The starting design was a 94-residue minibinder that laid two of its helices against prephenate dehydratase from Lactobacillales. All structures and binding changes described here came from computational prediction, with nothing measured in the lab.

Target sequence: MMKIGYQGVPGSYSETALQEYKHAHKLQDVTAIGYSSFKALIDEIEDGHLDLIVIPVENSTTGLIARTVDLLRYRSLVAIDENYQSIQHYLWGLEKSEINTITEAYSHPEALSQCDTFFANHPHITAKAYEDTAKSAQFIAEEGSIHQAALASKRAGELYGLKQLAASVQTESMNTTRFYIMAPNEKVTLKGDILSLYIETKHESGALAKLLQVFTLFDCNMESLNARPIAGKPFTYGFFMEVDVSKSTVPFELLWQTLEQVSEHLQVLGRFDSALTNKKG

Starting binder: DDEFDEDDEEYRELREEFIDFFEEVAREYGLDPDEPELQKLLEEMLELMKELYRIFARRARGSGRYDPRQMRMMKRLLEQMLRDEIEEIAEERQ

Computed backbone of the complex, before any changes:
């Protein structure tokens, strides 16, 4: 019995990413376990109670998700795959609900803000903050009135048996969240063209440039690079990087040893093939 | 340095945009961009920009596969670090 953890409840985008991973790899006998916080999720896999976790790391609109990636520092967890979820907001109500009689729409504040044109076009509907999009759908299904609706994903509305009152009500059409599928490092063999790293540079002039030149020297393409402050000291940063190593001119071991020589701290966060390209080349 | 001309039009435009951004952020936090501590920060960031530009600009122009994403990555990183540094200076003075 494989146990895969995520943060949230059934119908969340994290749970949807889990289900897609399960189906894509034809996994049998999977138990999906939701947690109330990312810290609880990470503690459980580190304690050996989970085989995998699904955790969001980046959003196309807001960039790196600091509150999750910061928790990955100094852990022995590695991404073995990634999954992209298109963020689509639907308006959901009870069977007898109609959009013209809805007076309140519940969802996470971020989802509500992403639908501001919808609310401007429906001034009779008041946006109401709730802790989670999937939980707002659950709330409407279990306790809502015919005048109350939820903004949530298609999966969440269908899972909780709600009536679709409107489709794709978000103001901007392109919003994607990227998830890591992570395992304990000691339980996997790292493979794939994308190398995900967390790196701390040495406290000296030119340290970041020297580090990046290693990748250039070995023909490794930088796919993403983000800085996160450490301990509040000036010019003290950790860097989250993803690098395509498929065209590297050297064996991985030499790349790794060279990176170690120019870094204060070097941590693998993952190795996997890009989910955006099913074929290399 | 030797393969890099500071009179390069693209670099000069990037440098001027970054200096404008620096002054804007400094004023946003109520700091005088001309004071010594902030000018030292700017000098350090411009040196970093020059080093990163050499890395990312050459790959973008000479690889046969131009990818402007790497230039955008560089700009975003520098702006992120600059804003964090200016915010820290402002908080320490309060």
């Amino acid at each position: 019995m494989m146990k895969i953890g995520y943060q949230g409840v059934p119908g969340s985008y994290s749970e949807t990413a889990l289900q897609e991973y399960k189906h894509a790899h034809k996994l049998q006998d999977v138990t999906a376990i939701g947690y109330s916080s990312f810290k609880a999720l990470i503690d459980e896999i580190e304690d050996g109670h989970l085989d995998l976790i699904v955790i969001p790391v980046e959003n196309s609109t807001t960039g790196l998700i600091a509150r999750t990636v910061d928790l990955l520092r100094y852990r022995s967890l590695v991404a073995i795959d990634e999954n992209y979820q298109s963020i689509q907001h639907y308006l959901w109500g009870l069977e007898k609900s109609e959009i013209n009689t809805i007076t309140e729409a519940y969802s996470h504040p971020e989802a509500l803000s992403q639908c501001d044109t919808f609310f401007a076009n429906h001034p009779h509907i008041t946006a109401k903050a709730y802790e989670d999009t999937a939980k707002s759908a659950q709330f409407i299904a279990e306790e809502g009135s015919i005048h109350q609706a939820a903004l949530a994903s298609k999966r969440a509305g269908e899972l909780y048996g709600l009536k679709q009152l409107a489709a794709s009500v978000q103001t901007e059409s392109m919003n994607t969240t990227r998830f890591y599928i992570m395992a304990p490092n000691e339980k996997v063999t790292l493979k794939g063209d994308i190398l995900s790293l967390y790196i701390e540079t040495k406290h000296e002039s030119g340290a970041l440039a020297k580090l990046l030149q290693v990748f250039t020297l070995f023909d490794c393409n930088m796919e993403s690079l983000n800085a996160r402050p450490i301990a509040g000291k000036p010019f003290t940063y950790g860097f989250f990087m993803e690098v395509d190593v498929s065209k590297s001119t050297v064996p991985f071991e030499l790349l790794w040893q060279t990176l170690e020589q120019v870094s204060e701290h070097l941590q693998v966060l993952g190795r996997f093939d890009s989910a955006l390209t099913n074929k290399k080349g | 340095d030797d393969e890099f001309d500071e009179d390069d039009e693209e670099y000069r435009e990037l440098r001027e945009e970054f200096i404008d951004f620096f002054e804007e952020v400094a004023r946003e936090y109520g700091l005088d961009p001309d004071e010594p501590e902030l000018q030292k920060l700017l000098e350090e960031m411009l040196e970093l920009m020059k080093e990163l530009y050499r890395i990312f600009a050459r790959r973008a122009r000479g690889s046969g596969r131009y990818d402007p994403r790497q230039m955008r990555m560089m700009k975003r990183l520098l702006e992120q670090m600059l804003r964090d540094e200016i915010e820290e200076i402002a908080e320490e003075r309060q």

Binder helix 2 rested Leu52, Ile55, Phe56 and Arg59 on the target helix spanning Leu208 to Thr216. Binder helix 3 followed the target strand from Asn221 onward, and both helices reached the loop residue Phe235. Throughout, residues numbered above 200 are the target's and the rest are the binder's. Each mutant was built on and compared with the reference, the best design up to that point.

## Mutant 1

Glu44 to Lys in helix 2, with Leu77 to Lys in helix 3, sharply reduced predicted binding. Glu44 had touched Phe235, while Leu77 had nestled against Leu225, Asn226, Ala227 and Phe239. The mutant could not be docked reliably. Burying a charge in that largely hydrophobic patch was the likelier problem, though neither mutation was tested alone.

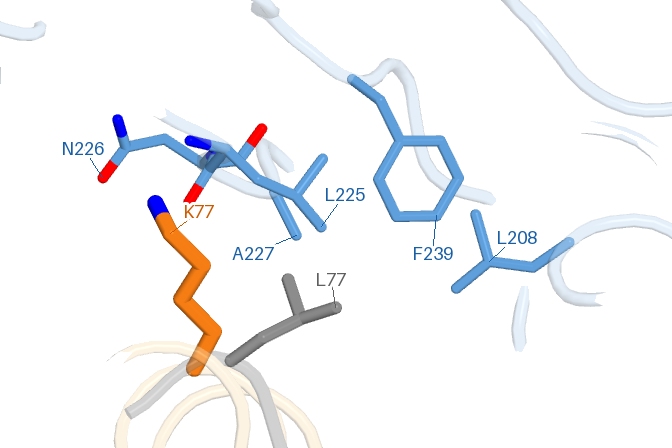
Leu77 to Lys, laid onto the earlier pose, with the old side chain gray, the new one orange, and target Leu208, Leu225, Asn226, Ala227 and Phe239 blue. Each close-up shows one of several predicted models, with close polar atoms joined by dashes; a bond that most other predictions lack is treated as absent in the text.

## Mutant 2

Leu48 to Glu in helix 2 left predicted binding essentially unchanged. Leucine had only grazed Leu208, and glutamate grazed Leu208 and Ala209. The position was probably peripheral enough to tolerate a charge. The reference stayed.

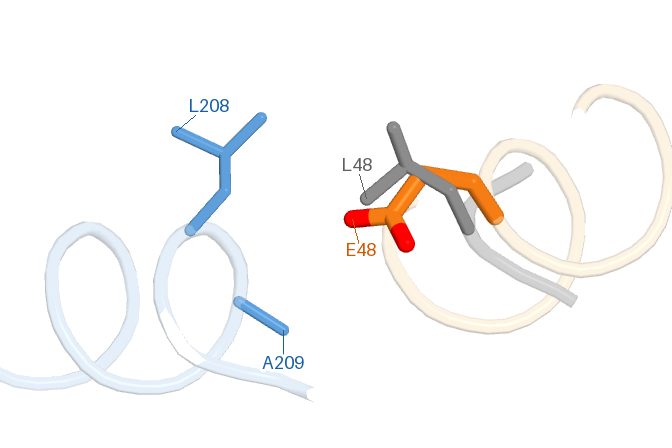
Leu48 to Glu beside target Leu208 and Ala209.

## Mutant 3

With Arg76 to Pro in helix 3, predicted affinity was far lower. Arg76 had made no persistent target contact, yet the mutant had no dependable pose. Proline lacks the backbone NH that a helix needs, so it probably distorted the helix carrying neighbouring Leu77.

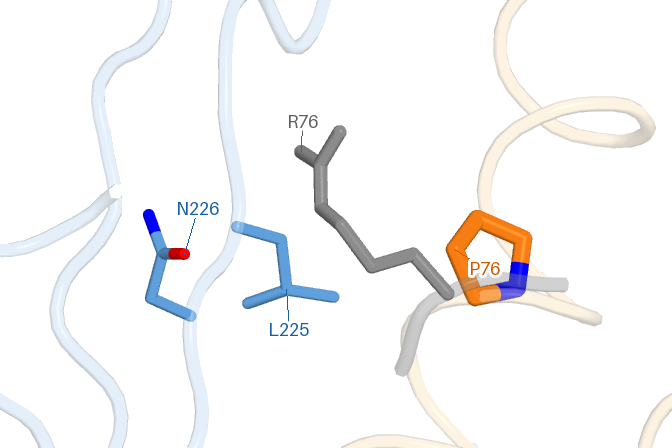
Arg76 to Pro near target Leu225 and Asn226.

## Mutant 4

Glu88 to Gln in helix 3 was predicted to improve binding. The glutamate had found no lasting partner, whereas glutamine lay against Pro234. A neutral amide is plausibly easier to settle against a nonpolar ring than a carboxylate is. Elsewhere, Ile55 reached Leu212 and Gln70 hydrogen-bonded to the Met222 backbone. This became the reference.

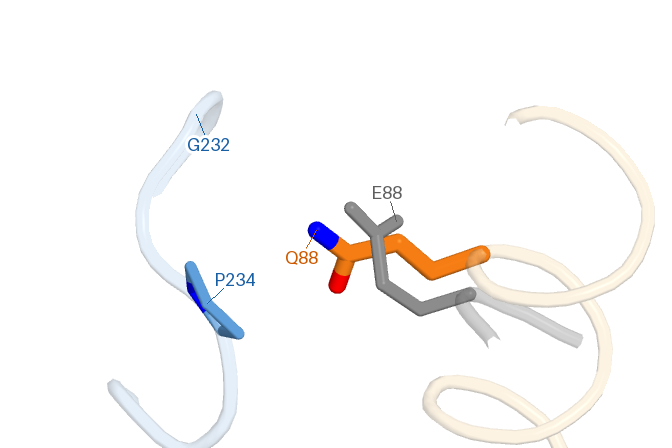
Glu88 to Gln beside target Gly232 and Pro234.

## Mutant 5

Ile55 to Phe in helix 2 scored below the reference. Isoleucine had touched Ala209, Leu212 and Gln213, and the ring kept only the last two. The Gln70 bond to Met222 and the Gln88 contact with Pro234 also disappeared, suggesting that the extra bulk shifted the binder.

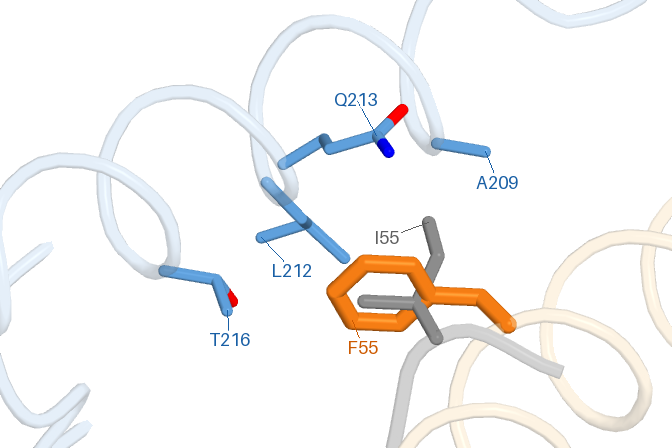
Ile55 to Phe with target Ala209, Leu212, Gln213 and Thr216.

## Mutant 6

Met73 to Ala and Gln88 to Arg, both in helix 3, gave a large predicted loss. Methionine had covered Met222, Glu223 and Ser224, but alanine only brushed Met222 and Leu225. Arg88 still touched Pro234. The lost packing along the strand was the more visible cause, although the added charge may have contributed.

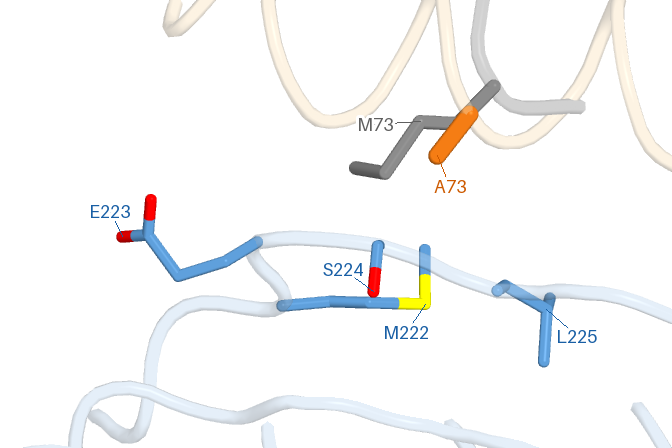
Met73 to Ala over target Met222, Glu223, Ser224 and Leu225.

## Mutant 7

Gln70 to Thr with Met81 to Trp, both in helix 3, was predicted to impair binding severely. Gln70 had hydrogen-bonded to Asn221 and the Met222 backbone. Met81 had sat against Ala227 and Tyr237, with a backbone hydrogen bond to the latter. No convincing pose remained. Threonine may have been too short, tryptophan too bulky, or both.

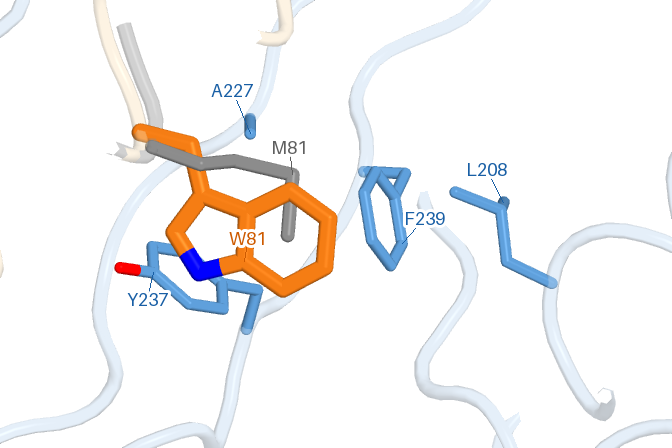
Met81 to Trp, laid onto the earlier pose, with target Leu208, Ala227, Tyr237 and Phe239.

## Mutant 8

Glu51 to Phe in helix 2, paired with Gln88 to Met in helix 3, scored far below the reference. Glu51 had skimmed Gly206 and Ala209, and Gln88 had rested on Pro234. The mutant's placement was uncertain, and those modest contacts did not explain so large a loss.

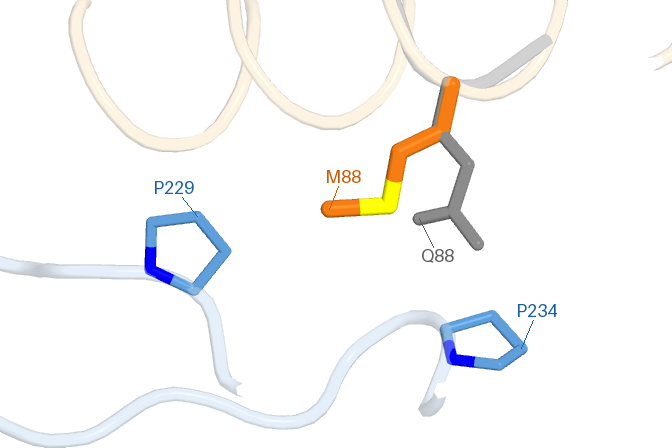
Gln88 to Met, laid onto the earlier pose, near target Pro229 and Pro234.

## Mutant 9

After Glu85 to Asp in helix 3, predicted affinity was higher. Both acids touched Phe235 and Tyr237 and hydrogen-bonded to Tyr237, but aspartate traded a bond to the Phe235 backbone for a backbone-mediated one with Tyr237. Gln88 and Ile89 now met Phe235, so the shorter side chain may have let the helix settle closer to the loop. The mutation was carried forward.

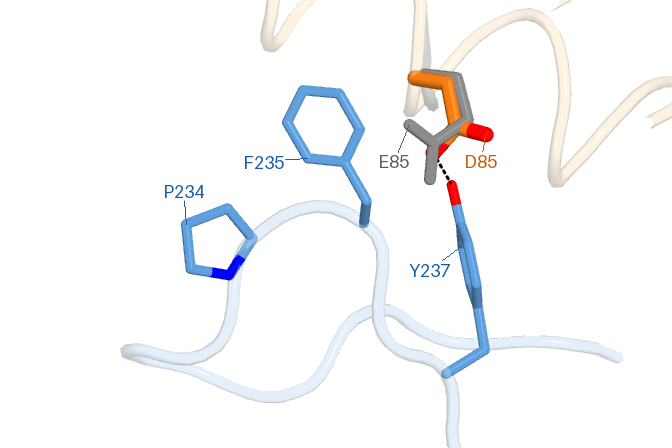
Glu85 to Asp with target Pro234, Phe235 and Tyr237.

## Mutant 10

Leu52 to Tyr in helix 2, with Gln88 to Thr in helix 3, reduced predicted binding. Tyrosine extended leucine's Leu208 contact to Ala209 and Leu212, while threonine kept Phe235 but lost Pro234. Crowding at 52 or shorter reach at 88 could have been responsible.

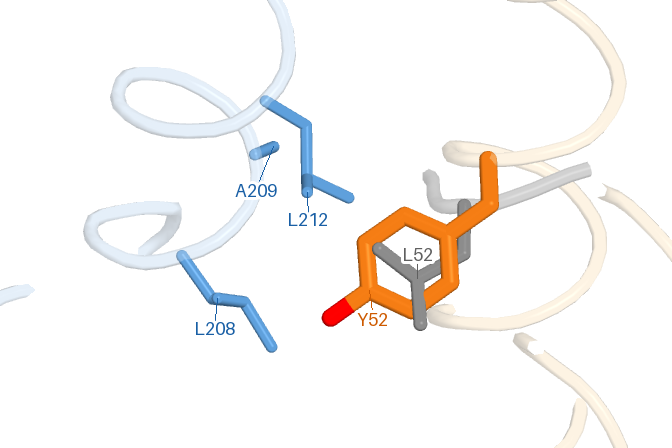
Leu52 to Tyr against target Leu208, Ala209 and Leu212.

## Mutant 11

Leu52 to Phe in helix 2 and Arg76 to Glu in helix 3 brought a steep predicted loss. The ring added Leu212 to the Leu208 contact, and Glu76 lost arginine's faint touch on Asn226. These changes did little to explain the drop. Both aromatics at 52 had touched more of the target in lower-scoring mutants, but neither was isolated.

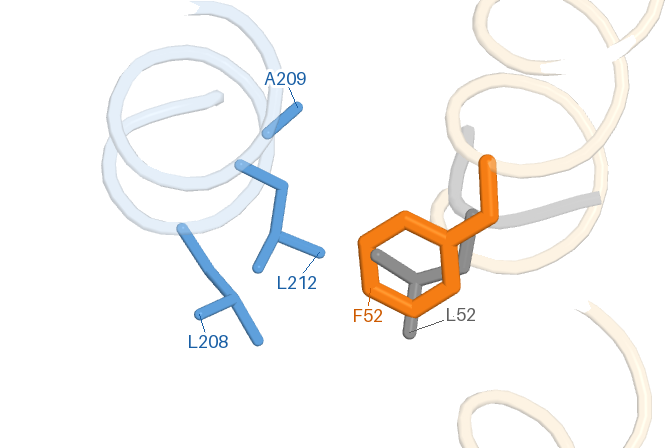
Leu52 to Phe against target Leu208, Ala209 and Leu212.

## Mutant 12

Met73 to Ile in helix 3 scored level with the reference and was not kept. Isoleucine covered the same stretch, Met222 through Leu225. Together with the alanine mutant, this suggested that hydrophobic bulk mattered here more than methionine's particular shape.

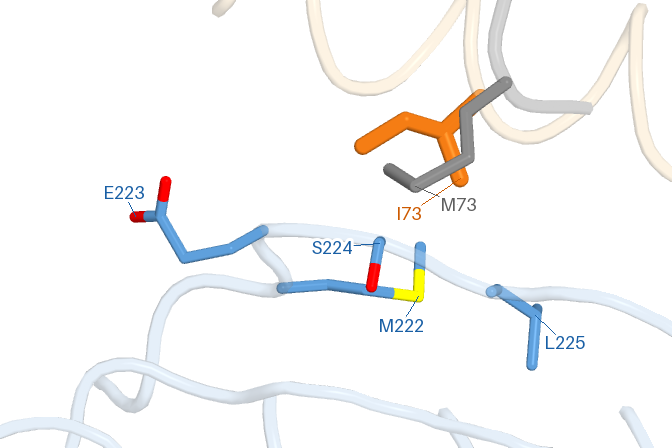
Met73 to Ile over target Met222, Glu223, Ser224 and Leu225.

## Mutant 13

Ile55 to Val in helix 2, with Asp85 to Gln in helix 3, made no appreciable difference to predicted binding. Valine retained Ala209 and Gln213 and added Leu212. Gln85 stayed against Phe235 and Tyr237 but lost the hydrogen bonds. New bonds from Asp84 to Tyr237 and from Gln88 to the Phe235 backbone perhaps compensated. The reference stood.

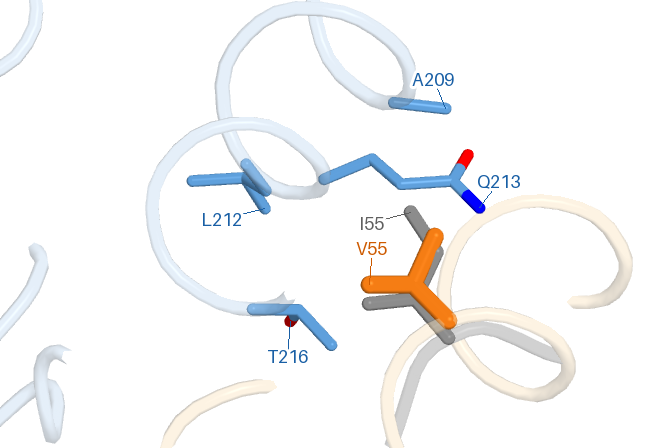
Ile55 to Val with target Ala209, Leu212, Gln213 and Thr216.

## Mutant 14

Glu51 to Lys in helix 2 was predicted to impair binding. Glutamate had lightly touched Ser205, Gly206 and Ala209, and lysine missed Ala209. Leu52 also left Leu208. Since the phenylalanine mutant had also fallen, the acid may have helped position helix 2, though no strong contact showed how.

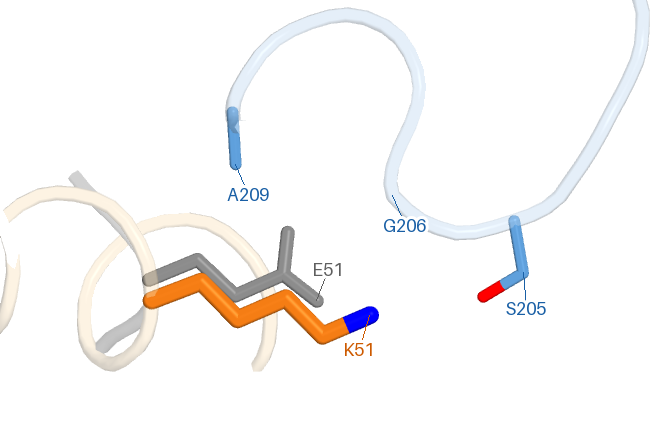
Glu51 to Lys near target Ser205, Gly206 and Ala209.

## Mutant 15

Arg69 to Lys and Asp84 to Ile, both in helix 3, produced a predicted gain. Arg69 had only brushed Asn221 and Glu223 in the reference, whereas lysine formed a salt bridge with Glu223. Asp84 had touched Pro229 and Tyr237, and isoleucine added Ala227 and Arg228, plausibly suiting those rings better than a charge did. Met81 also moved from Ala227 toward Leu208 and Phe239. The credit could not be divided, and both mutations entered the reference.

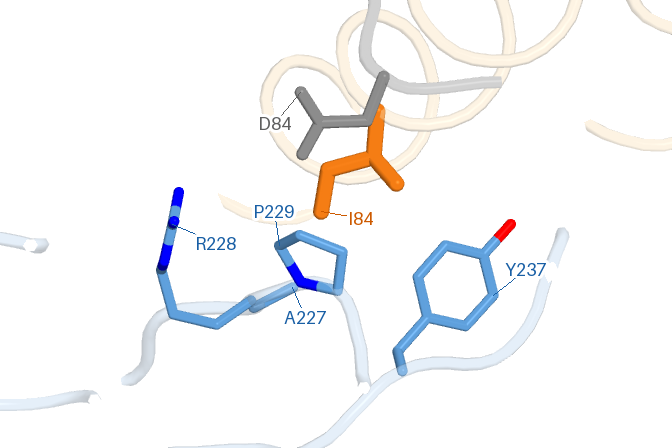
Asp84 to Ile with target Ala227, Arg228, Pro229 and Tyr237.

## Mutant 16

Asp85 to Asn with Glu92 to Tyr, both in helix 3, left predicted affinity about the same. Asparagine kept the Tyr237 hydrogen bond but lost the packing, and Tyr92 gave up glutamate's Phe235 contact. New hydrogen bonds from Arg59 to Thr216 and from Gln88 to the Phe235 backbone may have offset this. Neither mutation was kept.

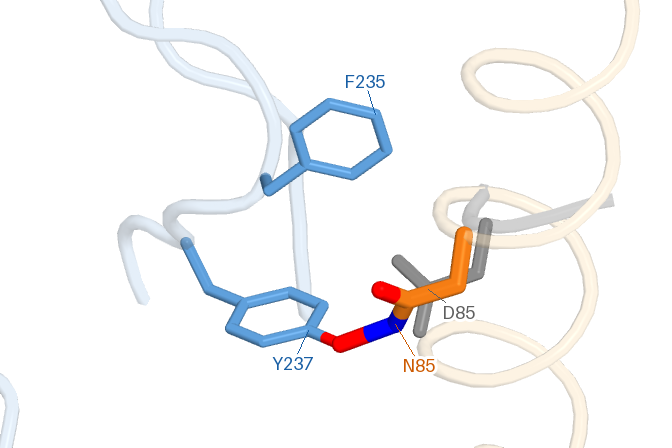
Asp85 to Asn beside target Phe235 and Tyr237.

## The resulting design

Mutant 15 was the best overall, carrying Arg69 to Lys, Asp84 to Ile, Glu85 to Asp and Glu88 to Gln. Its interface was confidently modelled, and its predicted affinity was far higher than at the start.

Final binder: DDEFDEDDEEYRELREEFIDFFEEVAREYGLDPDEPELQKLLEEMLELMKELYRIFARRARGSGRYDPKQMRMMKRLLEQMLRIDIEQIAEERQ

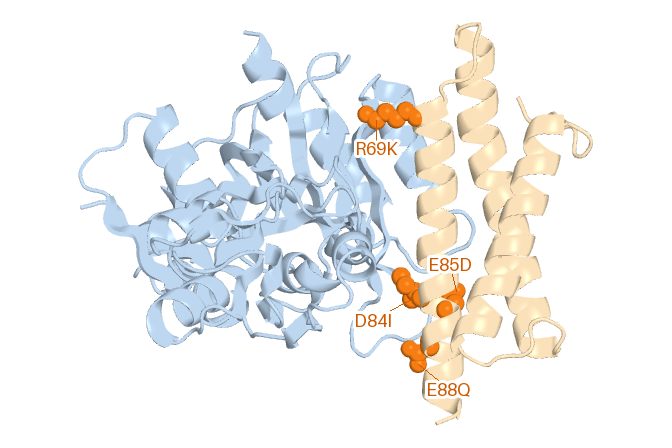
The final complex, with the target pale blue, the binder pale orange, and side chains that differ from the start as orange spheres.

## What the target wants

The predictions favored an unbroken helix 3 presenting medium-sized hydrophobic side chains: Met or Ile at 73 along the target strand, Leu77 and Met81 against Phe239, and Ile84 against Pro229 and Tyr237. Polar residues flanked these, with Lys69 pairing with Glu223, and Gln70 and Gln80 bonding to the strand's backbone. At the target loop, Asp beat Glu at 85, although amides were tolerated in double mutants, and neutral Gln beat Glu at 88. On helix 2, the predictions favored keeping Glu51, aliphatic residues at 52 and 55, and Phe56 against Leu212.

The clearest things to avoid were Pro at 76, Phe at 55 and Lys at 51. Lys at 77, Ala at 73, Trp at 81 and aromatics at 52 also looked unfavorable, but each was seen only alongside a second mutation.